# Fitting a minibinder to an acyl-CoA thioesterase

Target, an acyl-CoA thioesterase from a Verrucomicrobiota bacterium: MRFNPAMFCHRMRVTYADCTIGNHVYYSRYLDFLEAARGELFRSLGHPFLAWQERGVIFPVLEARLRYHQPARYDDELAVHIEVAALRRAFLTLAYRVERAADGALLLEAETRHVCTSLDEKPRRIPPELADALEPHWRPIAEPLHDPPTEIED

Starting binder, 69 residues: MEELLELVRQIVEQGRRLGASQLRRTGDPEAAAAYQKKYQDVRHRNLSKRLPPEQREAFARLYREGVAQ

Backbone model:
Amino acid sequence: MRFNPAMFCHRMRVTYADCTIGNHVYYSRYLDFLEAARGELFRSLGHPFLAWQERGVIFPVLEARLRYHQPARYDDELAVHIEVAALRRAFLTLAYRVERAADGALLLEAETRHVCTSLDEKPRRIPPELADALEPHWRPIAEPLHDPPTEIED
Amino acid sequence: MEELLELVRQIVEQGRRLGASQLRRTGDPEAAAAYQKKYQDVRHRNLSKRLPPEQREAFARLYREGVAQ
Repeated sequence: MRFNPAMFCHRMRVTYADCTIGNHVYYSRYLDFLEAARGELFRSLGHPFLAWQERGVIFPVLEARLRYHQPARYDDELAVHIEVAALRRAFLTLAYRVERAADGALLLEAETRHVCTSLDEKPRRIPPELADALEPHWRPIAEPLHDPPTEIED
Repeated sequence: MEELLELVRQIVEQGRRLGASQLRRTGDPEAAAAYQKKYQDVRHRNLSKRLPPEQREAFARLYREGVAQ
């Protein structure tokens, strides 16, 4: 897998609220970490989601795919890397890598697929100024997210 | 020509703000510089495509000067 060192990075720290009794992050909490990274990217570009929502433009999630490699634990600092995997007229796919900052361990890979819509959820074109701001974050070589392994995987 | 200079200024300043933000977030000066450069270069390329062909060389020259200081 090829990691782009010029990726946008969001940093956060795991709290007890994120963890299950076995001292690892509960699997669904990672979705909130991805959302935080996505929000910080858009905010840093001057295109916060709230401003788009106020202009009648939203980006519902159509699909989220996650591949868990190693658990995160209480008090880990996470580096959430995000880049654009696909940018189409009405569709945006974001790719994420979650690493433990202390040792660089890859904890999770993910993708979220979004559709740009009006408030009544009818698809529409991604605003050109937003597409322009997102394009520098495009991954030049699209790498598929690893499918979850199966017990019979050949 | 004033229009081209303003476009260059916007790209350079936006990239510098984003690079500084990434430096604060990561503490990694080389990664932040790479992020800044990638942002600025892609924005420059995309804007150049929208310009009349006869303005593109001047825009490229101003851009190189602007990112160099």

Binder helix 1 lay against the target's strand residues F8, C9 and R11 and helical residues E40, S44 and L45. Binder helix 2 ran from the target's N-terminal loop to its D132–H137 helical stretch. Every structure and binding outcome here was computed, and nothing was measured.

## Around the target's N-terminus

The first mutant, A31I, replaced a helix 2 alanine that grazed target P5. Its predicted affinity trailed the starting design's by a wide margin. No reliable pose emerged, perhaps because branched isoleucine lacked room beside the loop.

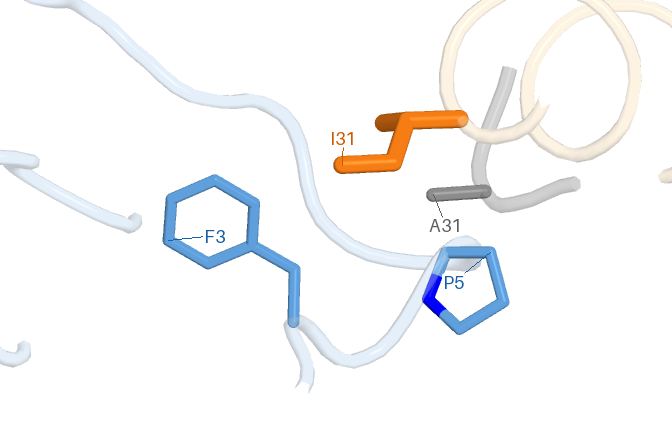
A31I near target F3 and P5, with the old side chain gray, the new one orange and target residues blue. Throughout, dashed lines are the polar contacts of just the one model drawn; only those that persist from model to model count as bonds in the text.

S21N+R25A changed helix 1, where S21 had no steady partner and R25 packed on target F8 and salt-bridged target E40. Predicted association improved, and this became the working design. In a shifted pose, N21 packed on target F8 and hydrogen-bonded to the C9 backbone, while A25 packed on C9 and made a backbone hydrogen bond to R11. The pair may have let the helix settle closer to the strand, though neither swap was tested alone.

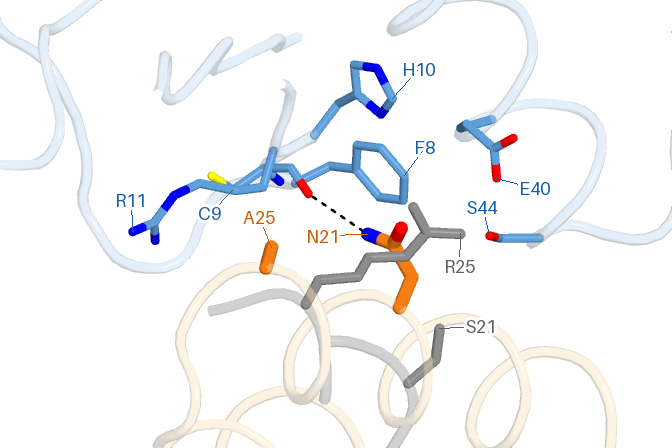
S21N+R25A with target F8, C9, R11 and E40.

A25L+Y35R altered that alanine and a helix 2 tyrosine, which packed on target A6, M7 and F8 and hydrogen-bonded to H137. The mutant showed a large loss in predicted affinity. Its placement was uncertain, and either crowding or the missing aromatic ring could have been responsible.

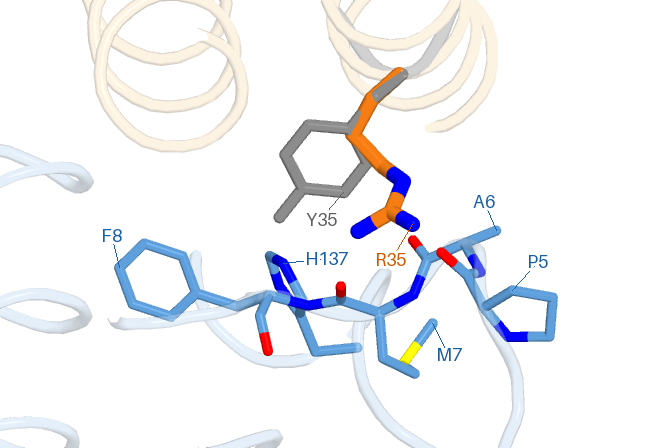
Y35R, laid onto the earlier pose, with target A6, M7, F8 and H137.

## Along binder helix 2

In A33R+K38N, A33 had lacked a steady contact and K38 had only brushed target A6. Predicted affinity exceeded the working design's, and both swaps were kept. R33 found no partner, whereas N38 packed on target P5 and hydrogen-bonded to the P136 backbone. Asparagine's short amide suits exposed backbone, but its contribution was not isolated.

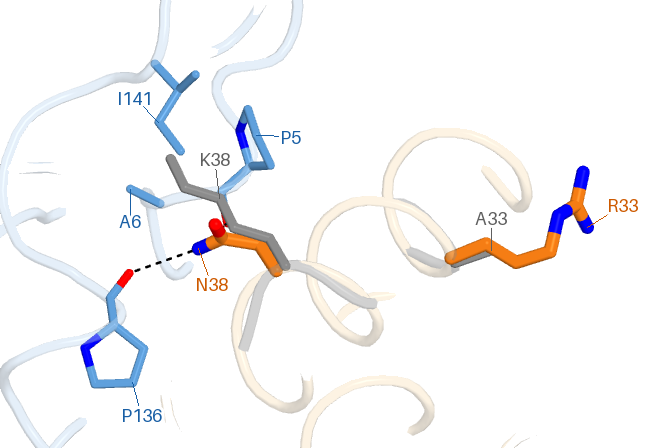
A33R+K38N with target P5, A6, P136 and I141, the old binder laid onto the new pose.

H44F changed a binder histidine with no regular target contact. Modelled association deteriorated sharply. F44 made no contact either, yet binder N38 lost target P5 and P136. The contacts did not reveal how the effect spread.

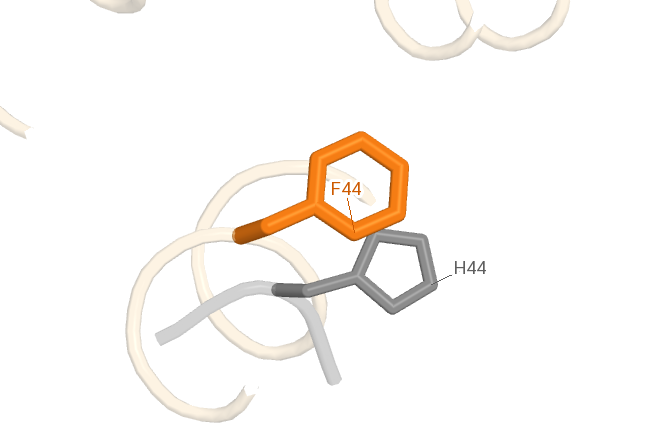
H44F, with no target residue close enough to draw.

R45Q removed a binder arginine that packed and salt-bridged with target D147. The result was a loss in computed affinity. Q45 had no steady partner and the pose moved, plausibly because shorter, neutral glutamine could not maintain the charge pair.

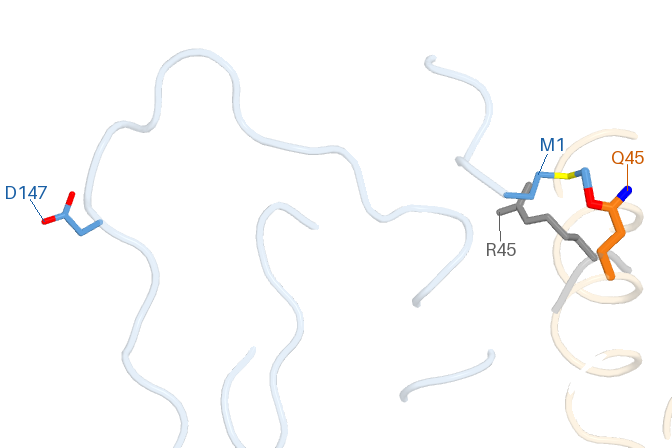
R45Q with target M1 and D147.

## Either side of target F8

L18F replaced a helix 1 leucine resting on target S44 and L45. Expected affinity fell far below the working design's. The model could not place the binder confidently, suggesting that a rigid ring fitted this patch poorly.

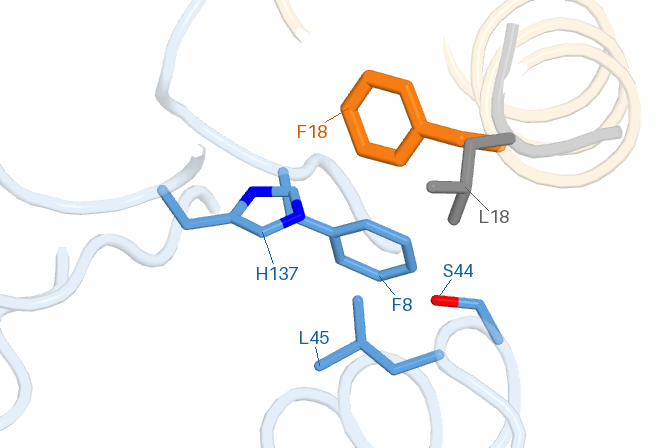
L18F with target F8, S44, L45 and H137.

A25L, now alone, enlarged the alanine lying against target C9 and R11. Predicted association weakened. L25 scarcely reached either residue, and the backbone hydrogen bond was gone, as though its bulk held the helix away. The steeper fall with A25L+Y35R hinted at an added cost from Y35R, although the backgrounds differed.

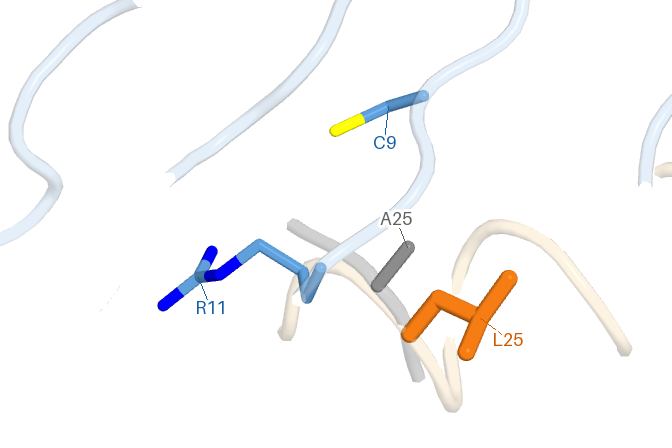
A25L with target C9 and R11.

Y35V shrank the tyrosine that packed on target M7, F8 and H137 and hydrogen-bonded to H137. This brought a large loss in modelled affinity. V35 touched target F3 and P5 instead. Like arginine, valine lacks the ring and hydroxyl that probably suited this spot.

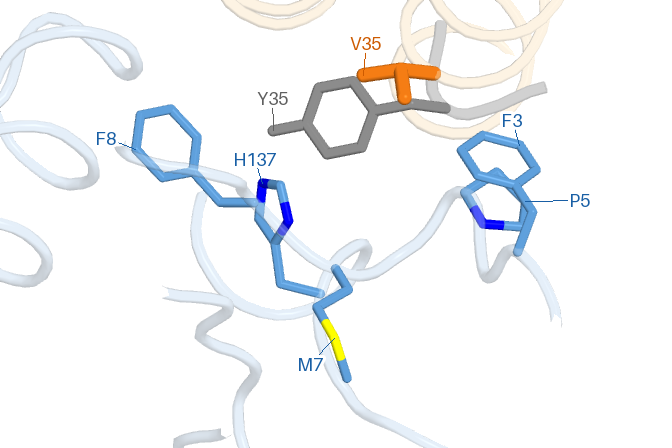
Y35V with target F3, P5, M7, F8 and H137.

## The target's P136 and C9 patches

L47A trimmed a helix 2 leucine that made no steady target contact. Its predicted affinity surpassed the working design's, so it was carried forward. A47 also stayed clear of the target, while binder V42 gained packing on target P140. Any benefit seemed indirect, and its cause was unclear.

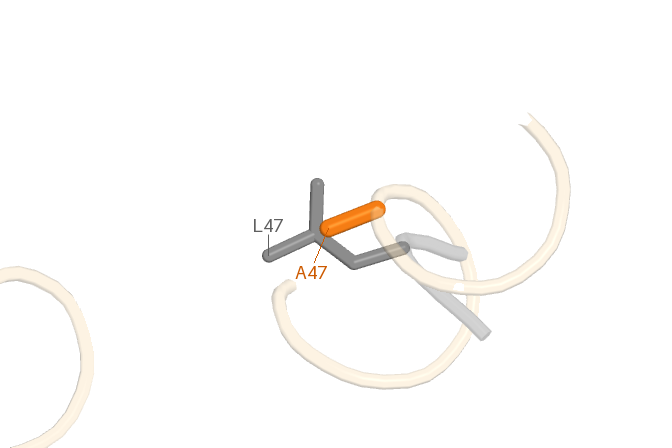
L47A, with no target residue close enough to draw.

R43L replaced a binder arginine packed on target D132 and P136. Computed association deteriorated greatly. L43 retained only P136, and binder A25 lost its hold on the strand. A long, positive side chain probably suited the acidic neighborhood better.

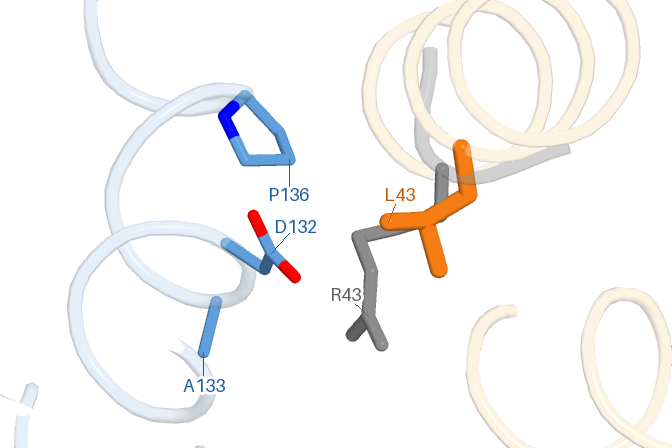
R43L with target D132, A133 and P136.

T26L changed a helix 1 threonine that packed on target C9. The mutant suffered a large loss in expected affinity. No dependable pose was found, possibly because leucine was too big for this close approach.

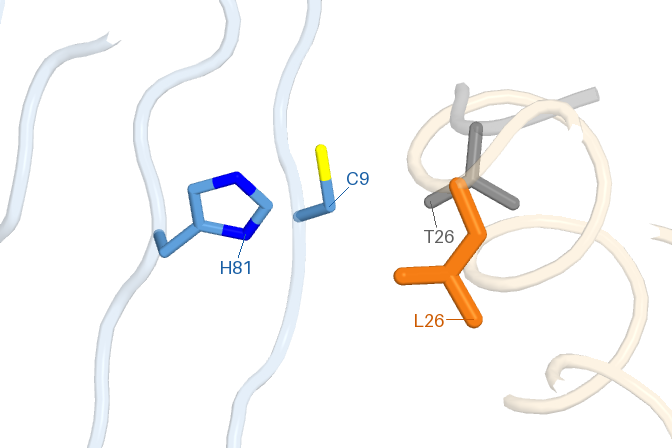
T26L, laid onto the earlier pose, with target C9 and H81.

N38Q lengthened the asparagine that by then packed on target P5 and P140 and hydrogen-bonded to the backbones of P5, P136 and I141. Predicted affinity trailed the working design's. Q38 held no steady contact, and the pose shifted. The amide was unchanged, so the extra methylene probably misplaced it.

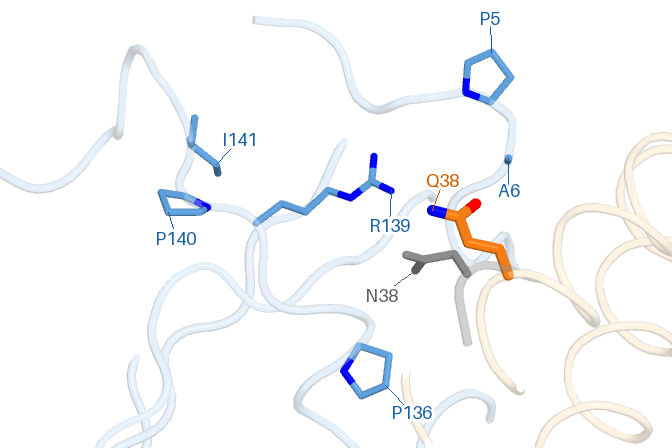
N38Q with target P5, P136, P140 and I141.

## Along binder helix 1

N21Q lengthened an asparagine that now only skimmed target S44. Modelled association improved, making this the working design. Q21 packed on target F8 and hydrogen-bonded to E40 and S44, while binder R17 gained a bond to that serine's backbone. Here the extra methylene apparently brought the amide within reach of partners.

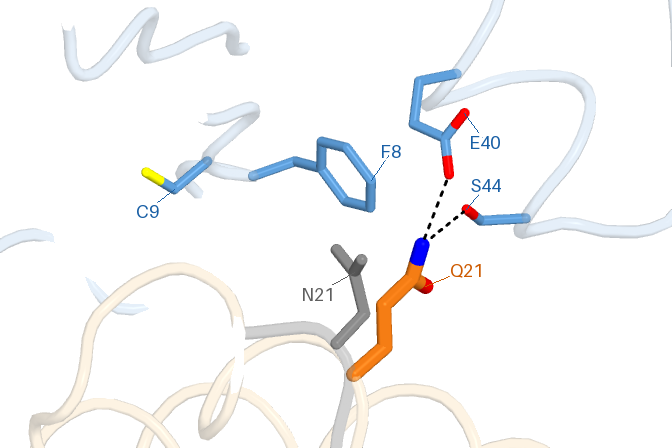
N21Q with target F8, C9, E40 and S44.

T26E again replaced the threonine resting on target C9. It gave a large loss in predicted affinity, with no trustworthy pose. Glutamate and leucine differ in polarity but both extend beyond threonine, which pointed to size as their shared problem.

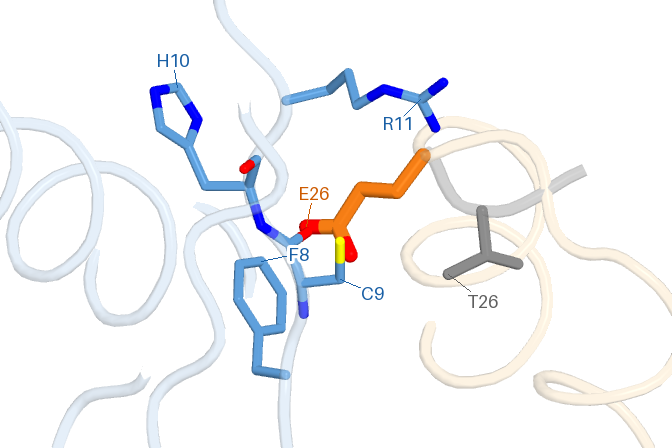
T26E, laid onto the earlier pose, with target F8, C9, H10 and R11.

A25S+A34V changed the binder alanines touching target C9 and R11, and target F3, respectively. Computed affinity lagged far behind the working design's. S25 hydrogen-bonded to the target's R11 backbone but lost C9, and V34 moved to target P5, which binder N38 lost. Either swap might have disturbed a snug fit.

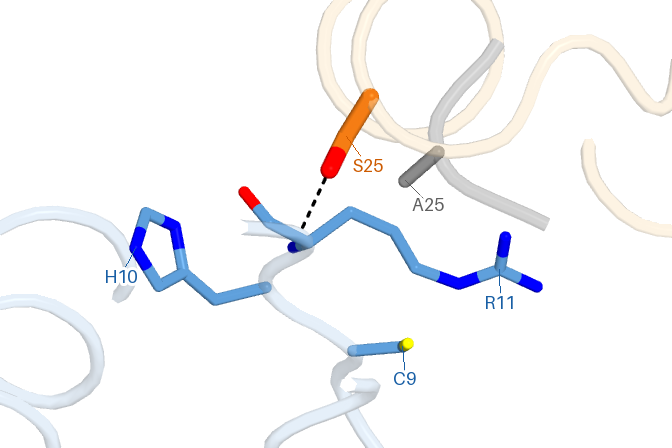
A25S with target C9, H10 and R11.

L18Q+V42M replaced the leucine on target S44 and L45 and the valine on target E135, P136 and I141. Predicted association deteriorated severely. In a shifted pose, Q18 kept target S44 and hydrogen-bonded to H137 but lost L45, M42 kept only P136, and Q21 lost its hydrogen bonds. Poorer hydrophobic packing was a plausible cause, though the swaps could not be separated.

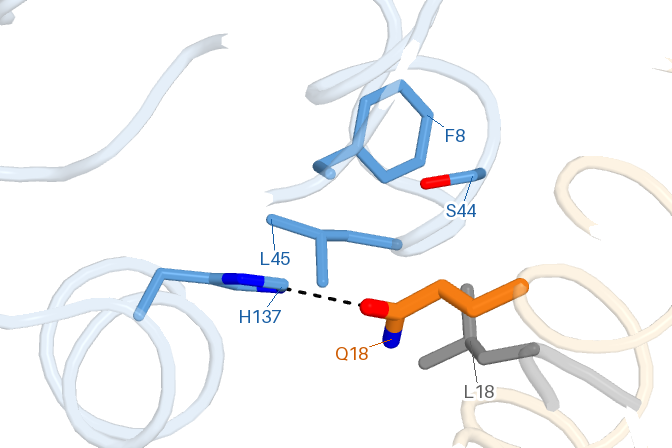
L18Q with target F8, S44, L45 and H137.

## The whole interface

The best design was the N21Q mutant, differing from the start by S21Q+R25A+A33R+K38N+L47A. Its interface was modelled confidently, and its predicted binding was far better than the start's.

Final binder: MEELLELVRQIVEQGRRLGAQQLRATGDPEAARAYQKNYQDVRHRNASKRLPPEQREAFARLYREGVAQ

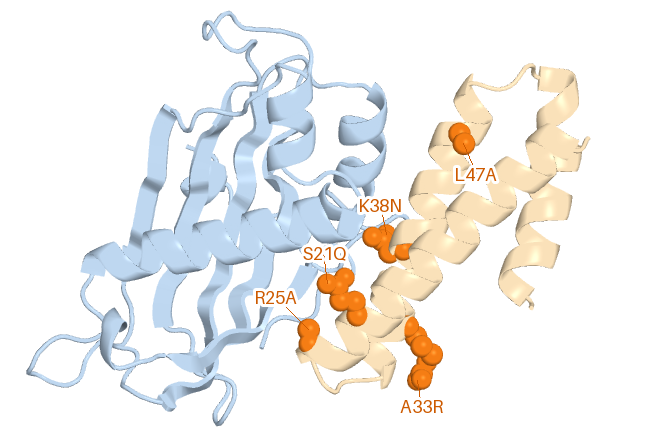
The final complex, with the target pale blue, the binder pale orange and side chains differing from the start as orange spheres.

On binder helix 1, the predictions favored leucine at 18 against target S44 and L45, glutamine at 21 to reach E40 and S44, and compact alanine and threonine at 25 and 26 against the strand.

On helix 2, they favored alanine at 31 beside target F3, tyrosine at 35 spanning F8 and H137, a short amide at 38 for the target's backbone, and arginine at 43 beside D132. Arginine was also preferred at 45, although its salt bridge was absent from the final model. Binder A34 and V42 supplied packing but were never changed alone, and the preferences for H44 and A47 went unexplained.

The changes to avoid, by these predictions, were added bulk at binder positions 18, 25, 26 and 31, a longer side chain at 38, and loss of the tyrosine at 35 or the arginines at 43 and 45.